The starting design is an 84-residue minibinder that rests its first two helices against a largely helical patch of a Streptomyces carrier domain-containing protein. Every structure and outcome here is a computed prediction, untested by experiment.

Target sequence: MINVRERLLEVLGAKFRIPADHVNDEATLKELDMDSLALVEFTLTVEEEYGATLDEDEVATLNVGQILARITEQVGEGAQ

Starting binder sequence: SEEEKERLREWWFRALLRLLKAIKDEPEEEARRLIRRWVERALEDGLSAREAEEILEEAAERVDEGDRLRRYLKDAAEEARRRQ

Predicted complex (target, then binder):
């Protein structure tokens, strides 16, 4: 079992210093003050951890809830 | 271990290449700032300054000769070398 939400919050807090109580499903990563390098680091971290492929251009426009859905869809397909 | 160091080096090399695509249209000052931030983040994660210099030089060789990013990468590599 993979706790995608929990891991996402830990990555945002530990690497990007974003408090967990500032992260809600409607927030975009840019609204959380992530710059272009932070977005690259984030997408690579997700790809390495979950094998999930995320496009930086797409991720820059998605909110946290949408990102979680994208990761969960790819992990769920691999778990079968 | 040597395998862990190689994985870290490869990870930051791929991060640099993706960053260069993302900043290709950014003004010079912002592009240089983000490349320097890449160096800072890589060192925090465990790369040596020598490894960062080598990655920056390798990336510069992959960029077209007339591309302004080549100069930014070479300048950042020289800065990393001076930190050794």
């Amino acid at each position: 079992m993979i706790n995608v939400r929990e891991r996402l919050l830990e990555v945002l807090g530990a690497k990007f210093r974003i408090p967990a109580d500032h992260v809600n499903d409607e927030a975009t990563l840019k609204e959380l003050d992530m710059d272009s390098l932070a977005l690259v680091e984030f997408t690579l971290t997700v790809e390495e951890e979950y094998g999930a492929t995320l496009d930086e251009d797409e991720v820059a426009t998605l909110n946290v809830g949408q990102i979680l859905a994208r990761i969960t869809e790819q992990v769920g397909e691999g778990a079968q | 271990s040597e395998e862990e160091k190689e994985r870290l080096r490869e990870w930051w090399f791929r991060a640099l290449l993706r960053l260069l695509k993302a900043i290709k249209d950014e003004p010079e000052e912002e592009a240089r700032r983000l490349i320097r931030r890449w160096v800072e983040r890589a060192l925090e994660d465990g790369l040596s300054a020598r490894e960062a210099e080598e990655i920056l030089e390798e990336a510069a060789e992959r960029v077209d000769e007339g591309d302004r990013l080549r100069r930014y990468l070479k300048d950042a590599a020289e800065e990393a070398r001076r930190r050794q």

The target's patch is a hydrophobic strip, Leu37, Val40 and Leu44, bordered by the acidic Asp35, Glu41, Glu47, Glu48 and Glu56. The binder meets it with Trp11, Trp12, Arg18 and Leu19 from helix 1, and Leu34, Arg37, Trp38 and Arg41 from helix 2. Each round mutates the template, meaning the best design so far, and is judged against it.

Q: Is the L34M variant predicted to outperform the template in binding the target?

A: No, it performs on par and is not kept. In helix 2, Leu34 lies against the target's Asp35. The longer, more flexible methionine also reaches the neighbouring Ser36, to no evident advantage.

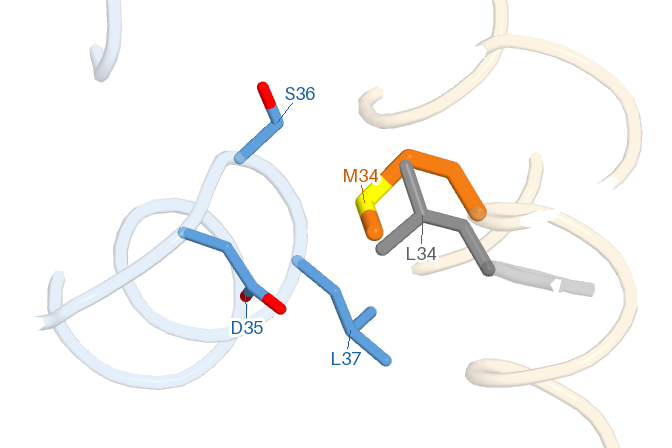
L34M beside the target's Asp35, Ser36 and Leu37, with the old side chain gray, the new one orange and target residues blue. Dashes in these pictures mark polar contacts in a single prediction; the description keeps to bonds found in a majority of the models.

Q: Would the L34Y variant be a stronger or a weaker candidate?

A: Neither; predicted binding seems equivalent, so the template stays. Tyrosine, like methionine, touches the target's Asp35 and Ser36. This polar edge appears to accept a larger side chain without rewarding it.

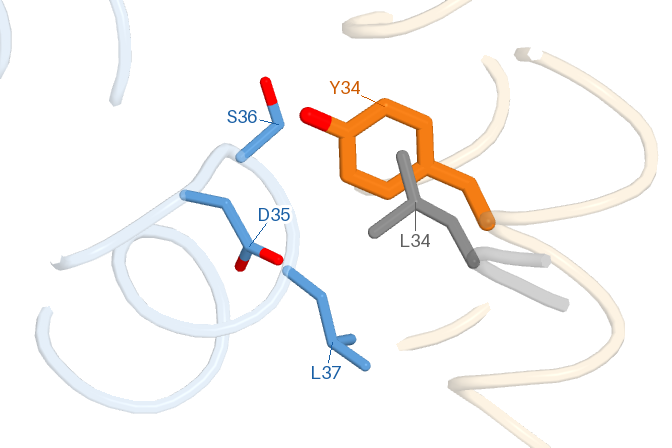
L34Y with the target's Asp35, Ser36 and Leu37.

Q: Is modelled binding preserved, improved or reduced following R18N and L19F?

A: Reduced, and both mutations are dropped. In helix 1, Arg18 stretches over the target's Val40 and Leu44 and forms salt bridges with Glu47 and Glu56. The short, neutral asparagine loses both bridges and only grazes the surface. Phe19 keeps leucine's contacts with the target's Ser36 and Leu37 and adds Val40, while the binder's Leu34 leaves the target's Asp35. Lost coverage at position 18 is a plausible cause, but neither mutation is tested alone.

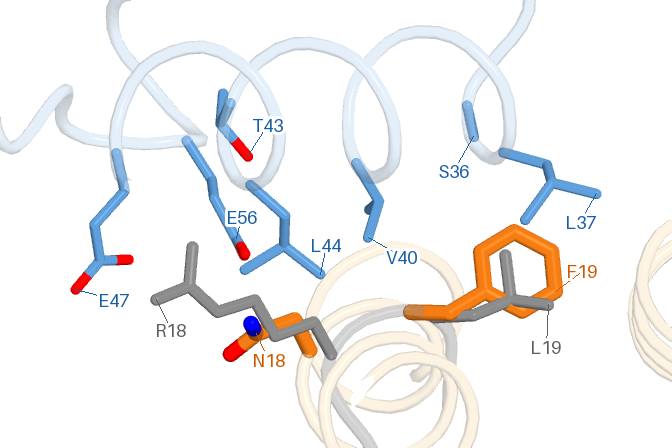
R18N and L19F with target residues including Leu37, Val40, Leu44, Glu47 and Glu56.

Q: Would you expect R37V with R41L to stabilise or destabilise the complex?

A: The complex is likely to be greatly destabilised, and the pair is rejected. Both helix 2 arginines lean on the target's Leu37, with Arg37 pairing with the target's Asp35 and Arg41 with its Glu41. Valine and leucine cannot form such bridges, which may explain the drop. The variant has no reliably predicted placement, so its contacts are unknown.

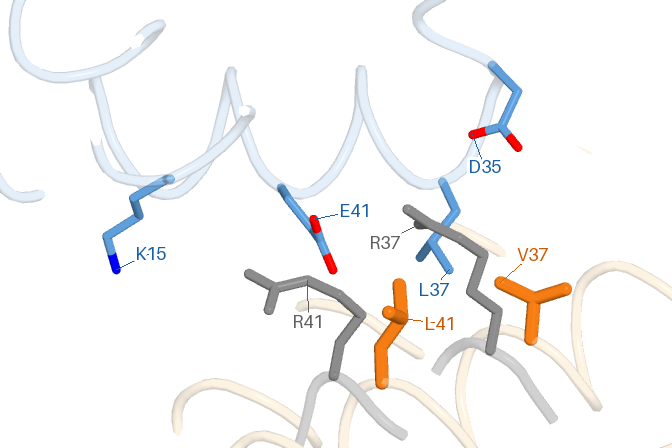
R37V and R41L with the target's Lys15, Asp35, Leu37 and Glu41.

Q: What would you expect if L19P were applied to the binder?

A: Expect much weaker binding, so Leu19 stays. Proline still touches the target's Leu37 and trades Ser36 for Val40, while the binder's Arg41 slips off that leucine. Proline lacks the backbone hydrogen a helix needs, so distortion of helix 1 may matter more than these modest shifts.

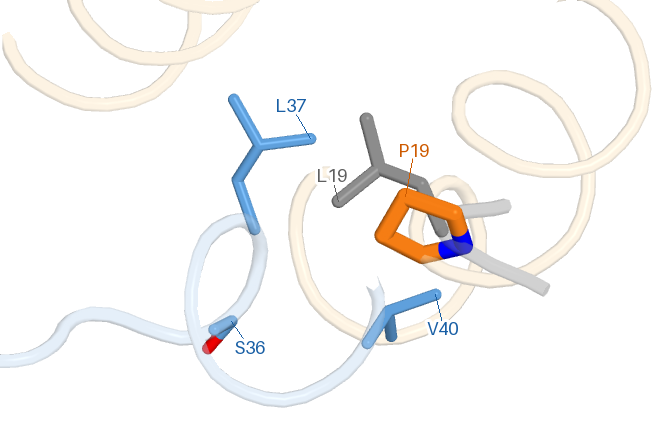
L19P with the target's Ser36, Leu37 and Val40.

Q: Is predicted binding worse or better with L34Y and R37N?

A: Neither; it is about unchanged, and the template stands. Tyr34 now spans the target's Asp35, Ser36 and Leu37 and hydrogen-bonds to the Ser36 backbone. Asn37 gives up the salt bridge and only brushes the target's Leu37, which also loses contact with the binder's Trp38. Gains and losses may cancel, or each may matter little.

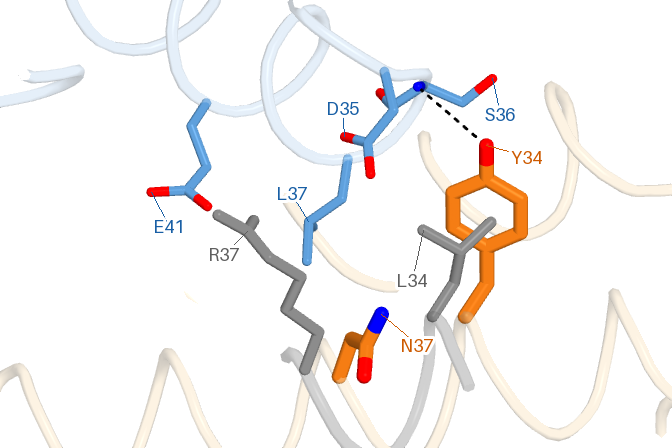
L34Y and R37N with the target's Asp35, Ser36, Leu37 and Glu41.

Q: Does the R41K variant outperform the template in computed binding?

A: No, the two are level, and Arg41 remains. Lysine keeps the contact with the target's Leu37 and the bridge to its Glu41, and also lies along that glutamate. Either long, positive side chain seems to serve.

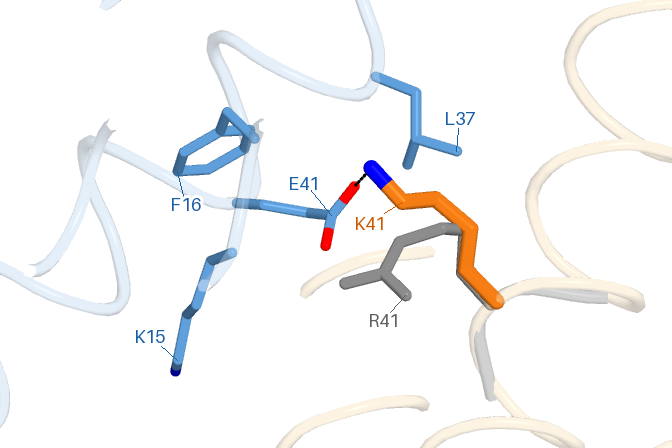
R41K with the target's Lys15, Phe16, Leu37 and Glu41.

Q: Would R37Y with R41Y make a stronger or a weaker candidate?

A: Weaker, by prediction, so neither is kept. Tyr41 still rests on the target's Leu37, Tyr37 hardly reaches it, and both salt bridges vanish. The binder's Trp12 and Leu34 also part from the target's Glu41 and Asp35, respectively. Removing both positive charges again appears to suit this acidic border poorly.

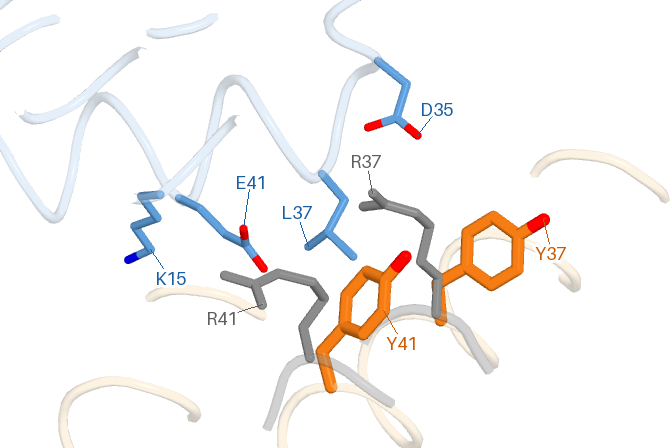
R37Y and R41Y with the target's Lys15, Asp35, Leu37 and Glu41.

Q: Do L34K and R62Q preserve, improve or reduce predicted binding?

A: They reduce it and are discarded. Lys34 exchanges leucine's contact with the target's Asp35 for a hydrogen bond to Ser36, and the binder's Leu19 loses touch with that serine. Position 62, in helix 3, has no lasting target contact before or after. The cost could come from looser packing or from an effect within the binder.

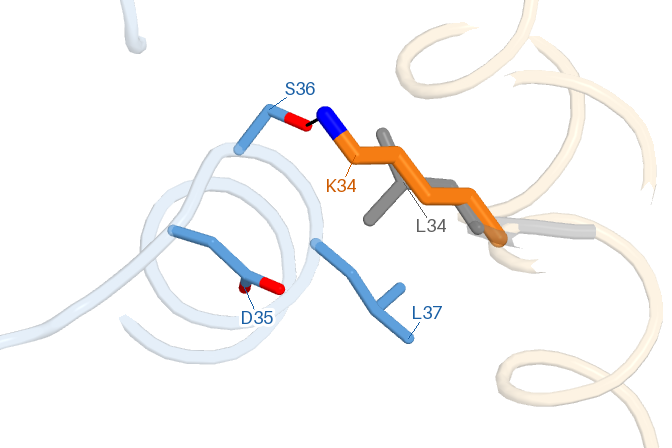
L34K with the target's Asp35, Ser36 and Leu37.

Q: Would you expect A15K with A22K to make the complex more or less stable?

A: Probably far less stable, so both alanines stay. In helix 1, Ala15 just skims the target's Val40 and Leu44, and Ala22 its Ser36. Lysine at 15 meets the target's Leu44 and bridges to Glu41; lysine at 22 meets its Ser36 and Leu39 and bridges to Asp57. However, the binder's Trp11 and Trp12 lose the target's Glu41, and the binder's Arg41 loses the target's Leu37. The added bulk may pry apart existing packing despite the favourable charges.

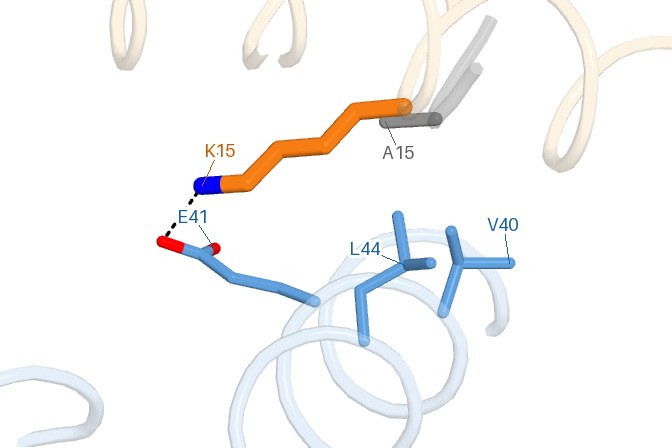
A15K with the target's Val40, Glu41 and Leu44.

Q: What would you expect from R37D?

A: Expect roughly unchanged binding, with no change of template. Aspartate loses arginine's salt bridge and its contact with the target's Leu37, and puts a negative charge near the target's Asp35. The contacts do not explain why this is tolerated.

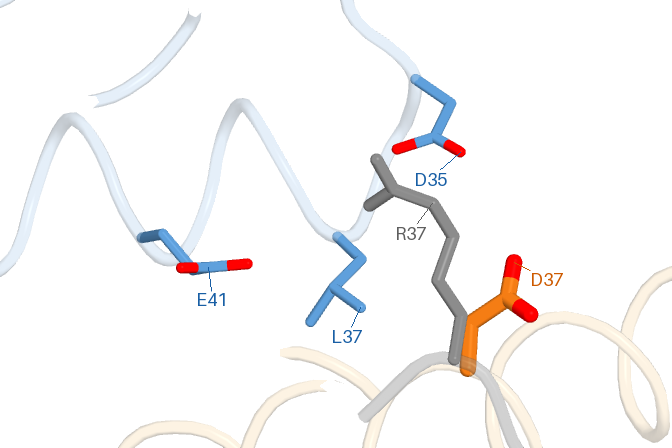
R37D with the target's Asp35, Leu37 and Glu41.

Q: Is modelled binding worse or better with R37Q?

A: Neither, and Arg37 is retained. Glutamine stays against the target's Leu37 without bridging to Asp35. That bridge looks dispensable, which suggests that the earlier double replacements of Arg37 and Arg41 suffer from losing Arg41, or both charges together.

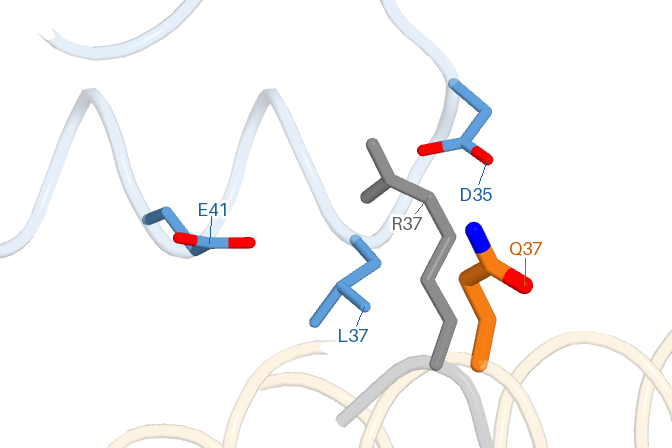
R37Q with the target's Asp35, Leu37 and Glu41.

Q: Is the variant with E3G and W11F predicted to outperform the template?

A: Yes, and it becomes the new template. In helix 1, Trp11 lies against the target's Glu41, Leu44 and Glu48; the smaller phenylalanine keeps only Leu44 and Glu48. Position 3 makes no consistent target contact as either residue. The compact ring may fit this end of the strip better, but this round cannot separate the two mutations.

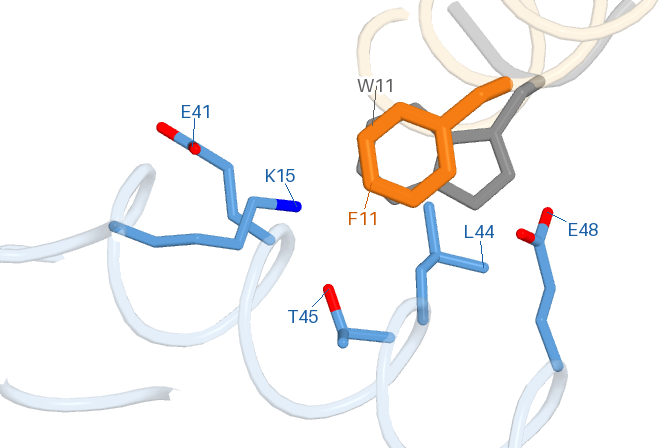
W11F with the target's Lys15, Glu41, Leu44, Thr45 and Glu48.

Q: Would W12Y with A15V give a stronger or a weaker candidate?

A: Neither; predicted binding matches the new template, which stays. Tyr12 hydrogen-bonds to the target's Glu41 where tryptophan rests against it, and Val15 fills out toward the target's Val40, Glu41 and Leu44. The binder's Arg37 regains its bridge to the target's Asp35, absent in this template, while its Arg41 leaves the target's Leu37. Modest growth at position 15 seems tolerable in this pairing.

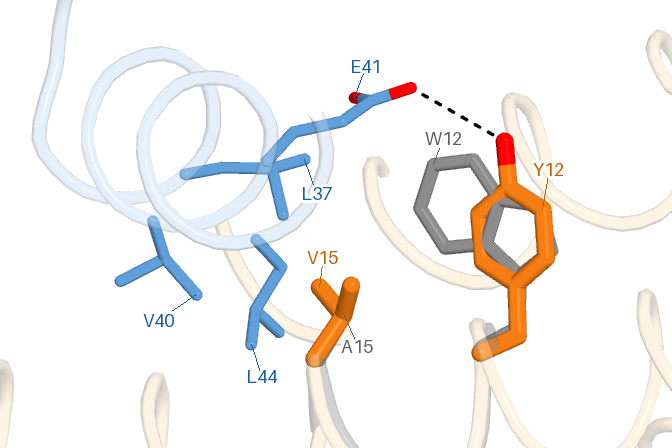
W12Y and A15V with the target's Leu37, Val40, Glu41 and Leu44.

Q: Is computed binding preserved, improved or reduced following R18L?

A: Improved, and the mutation joins the template. Leu18 covers the target's Val40 and Leu44 but gives up arginine's bridges to Glu47 and Glu56. Elsewhere, the binder's Arg7 and Arg37 gain bridges to the target's Glu48 and Asp35, respectively. Position 18 seems to value hydrophobic coverage over charge, which also fits the poorer result of the variant carrying asparagine there.

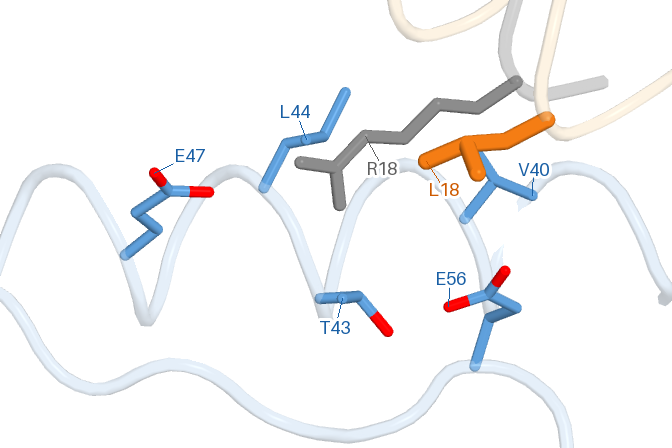
R18L with the target's Val40, Thr43, Leu44, Glu47 and Glu56.

Q: Would you expect A15W to stabilise or destabilise the complex?

A: It is likely to destabilise it severely, and Ala15 is kept. Where alanine scarcely reaches the target, tryptophan contacts its Leu37, Val40, Glu41 and Leu44 and hydrogen-bonds to the Leu37 backbone. Yet the binder's Trp12 and Arg41 lose their packing against the target's Glu41 and Leu37, respectively. The same losses accompany the lysine pair, suggesting that a large residue at 15 acts as a wedge.

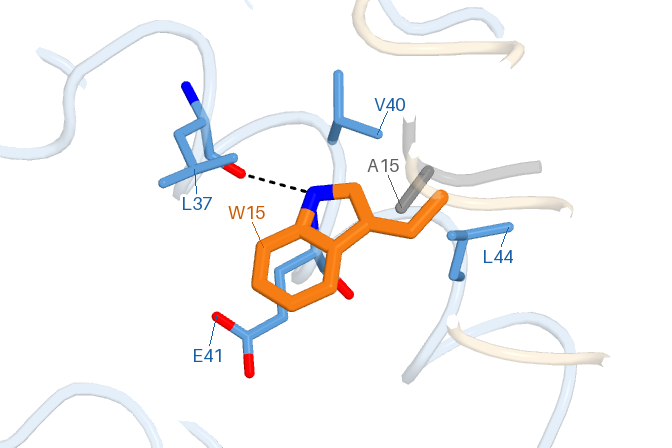
A15W with the target's Leu37, Val40, Glu41 and Leu44.

The best design overall carries E3G, W11F and R18L. It is predicted to bind better than the start, with a confidently modelled interface.

Final binder sequence: SEGEKERLREFWFRALLLLLKAIKDEPEEEARRLIRRWVERALEDGLSAREAEEILEEAAERVDEGDRLRRYLKDAAEEARRRQ

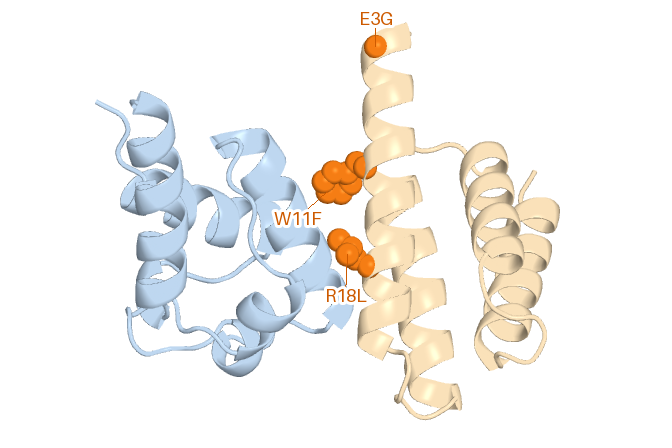
The final complex, with the target pale blue, the binder pale orange and side chains that differ from the start as orange spheres.

For this target, the predictions favour hydrophobic side chains over the strip and positive ones along its acidic border. The binder's Phe11 and Leu18 cover the target's Leu44, with Leu18 also on Val40, while the binder's Leu19 and Trp38 cover the target's Leu37. The target's Glu41 is met by an aromatic residue at binder position 12 and by arginine or lysine at 41. In the final model, the binder's Arg7, Arg14 and Arg33 also bridge to the target's Glu48, Glu47 and Asp35, respectively, though none is tested by mutation.

Binder position 37 tolerates varied polar residues, and 34 accepts leucine, methionine or tyrosine. The predictions favour keeping position 15 small, avoiding proline at 19, and not stripping the charge from 37 and 41 together. Extra contacts appear to be a poor trade when they displace the packing already in place.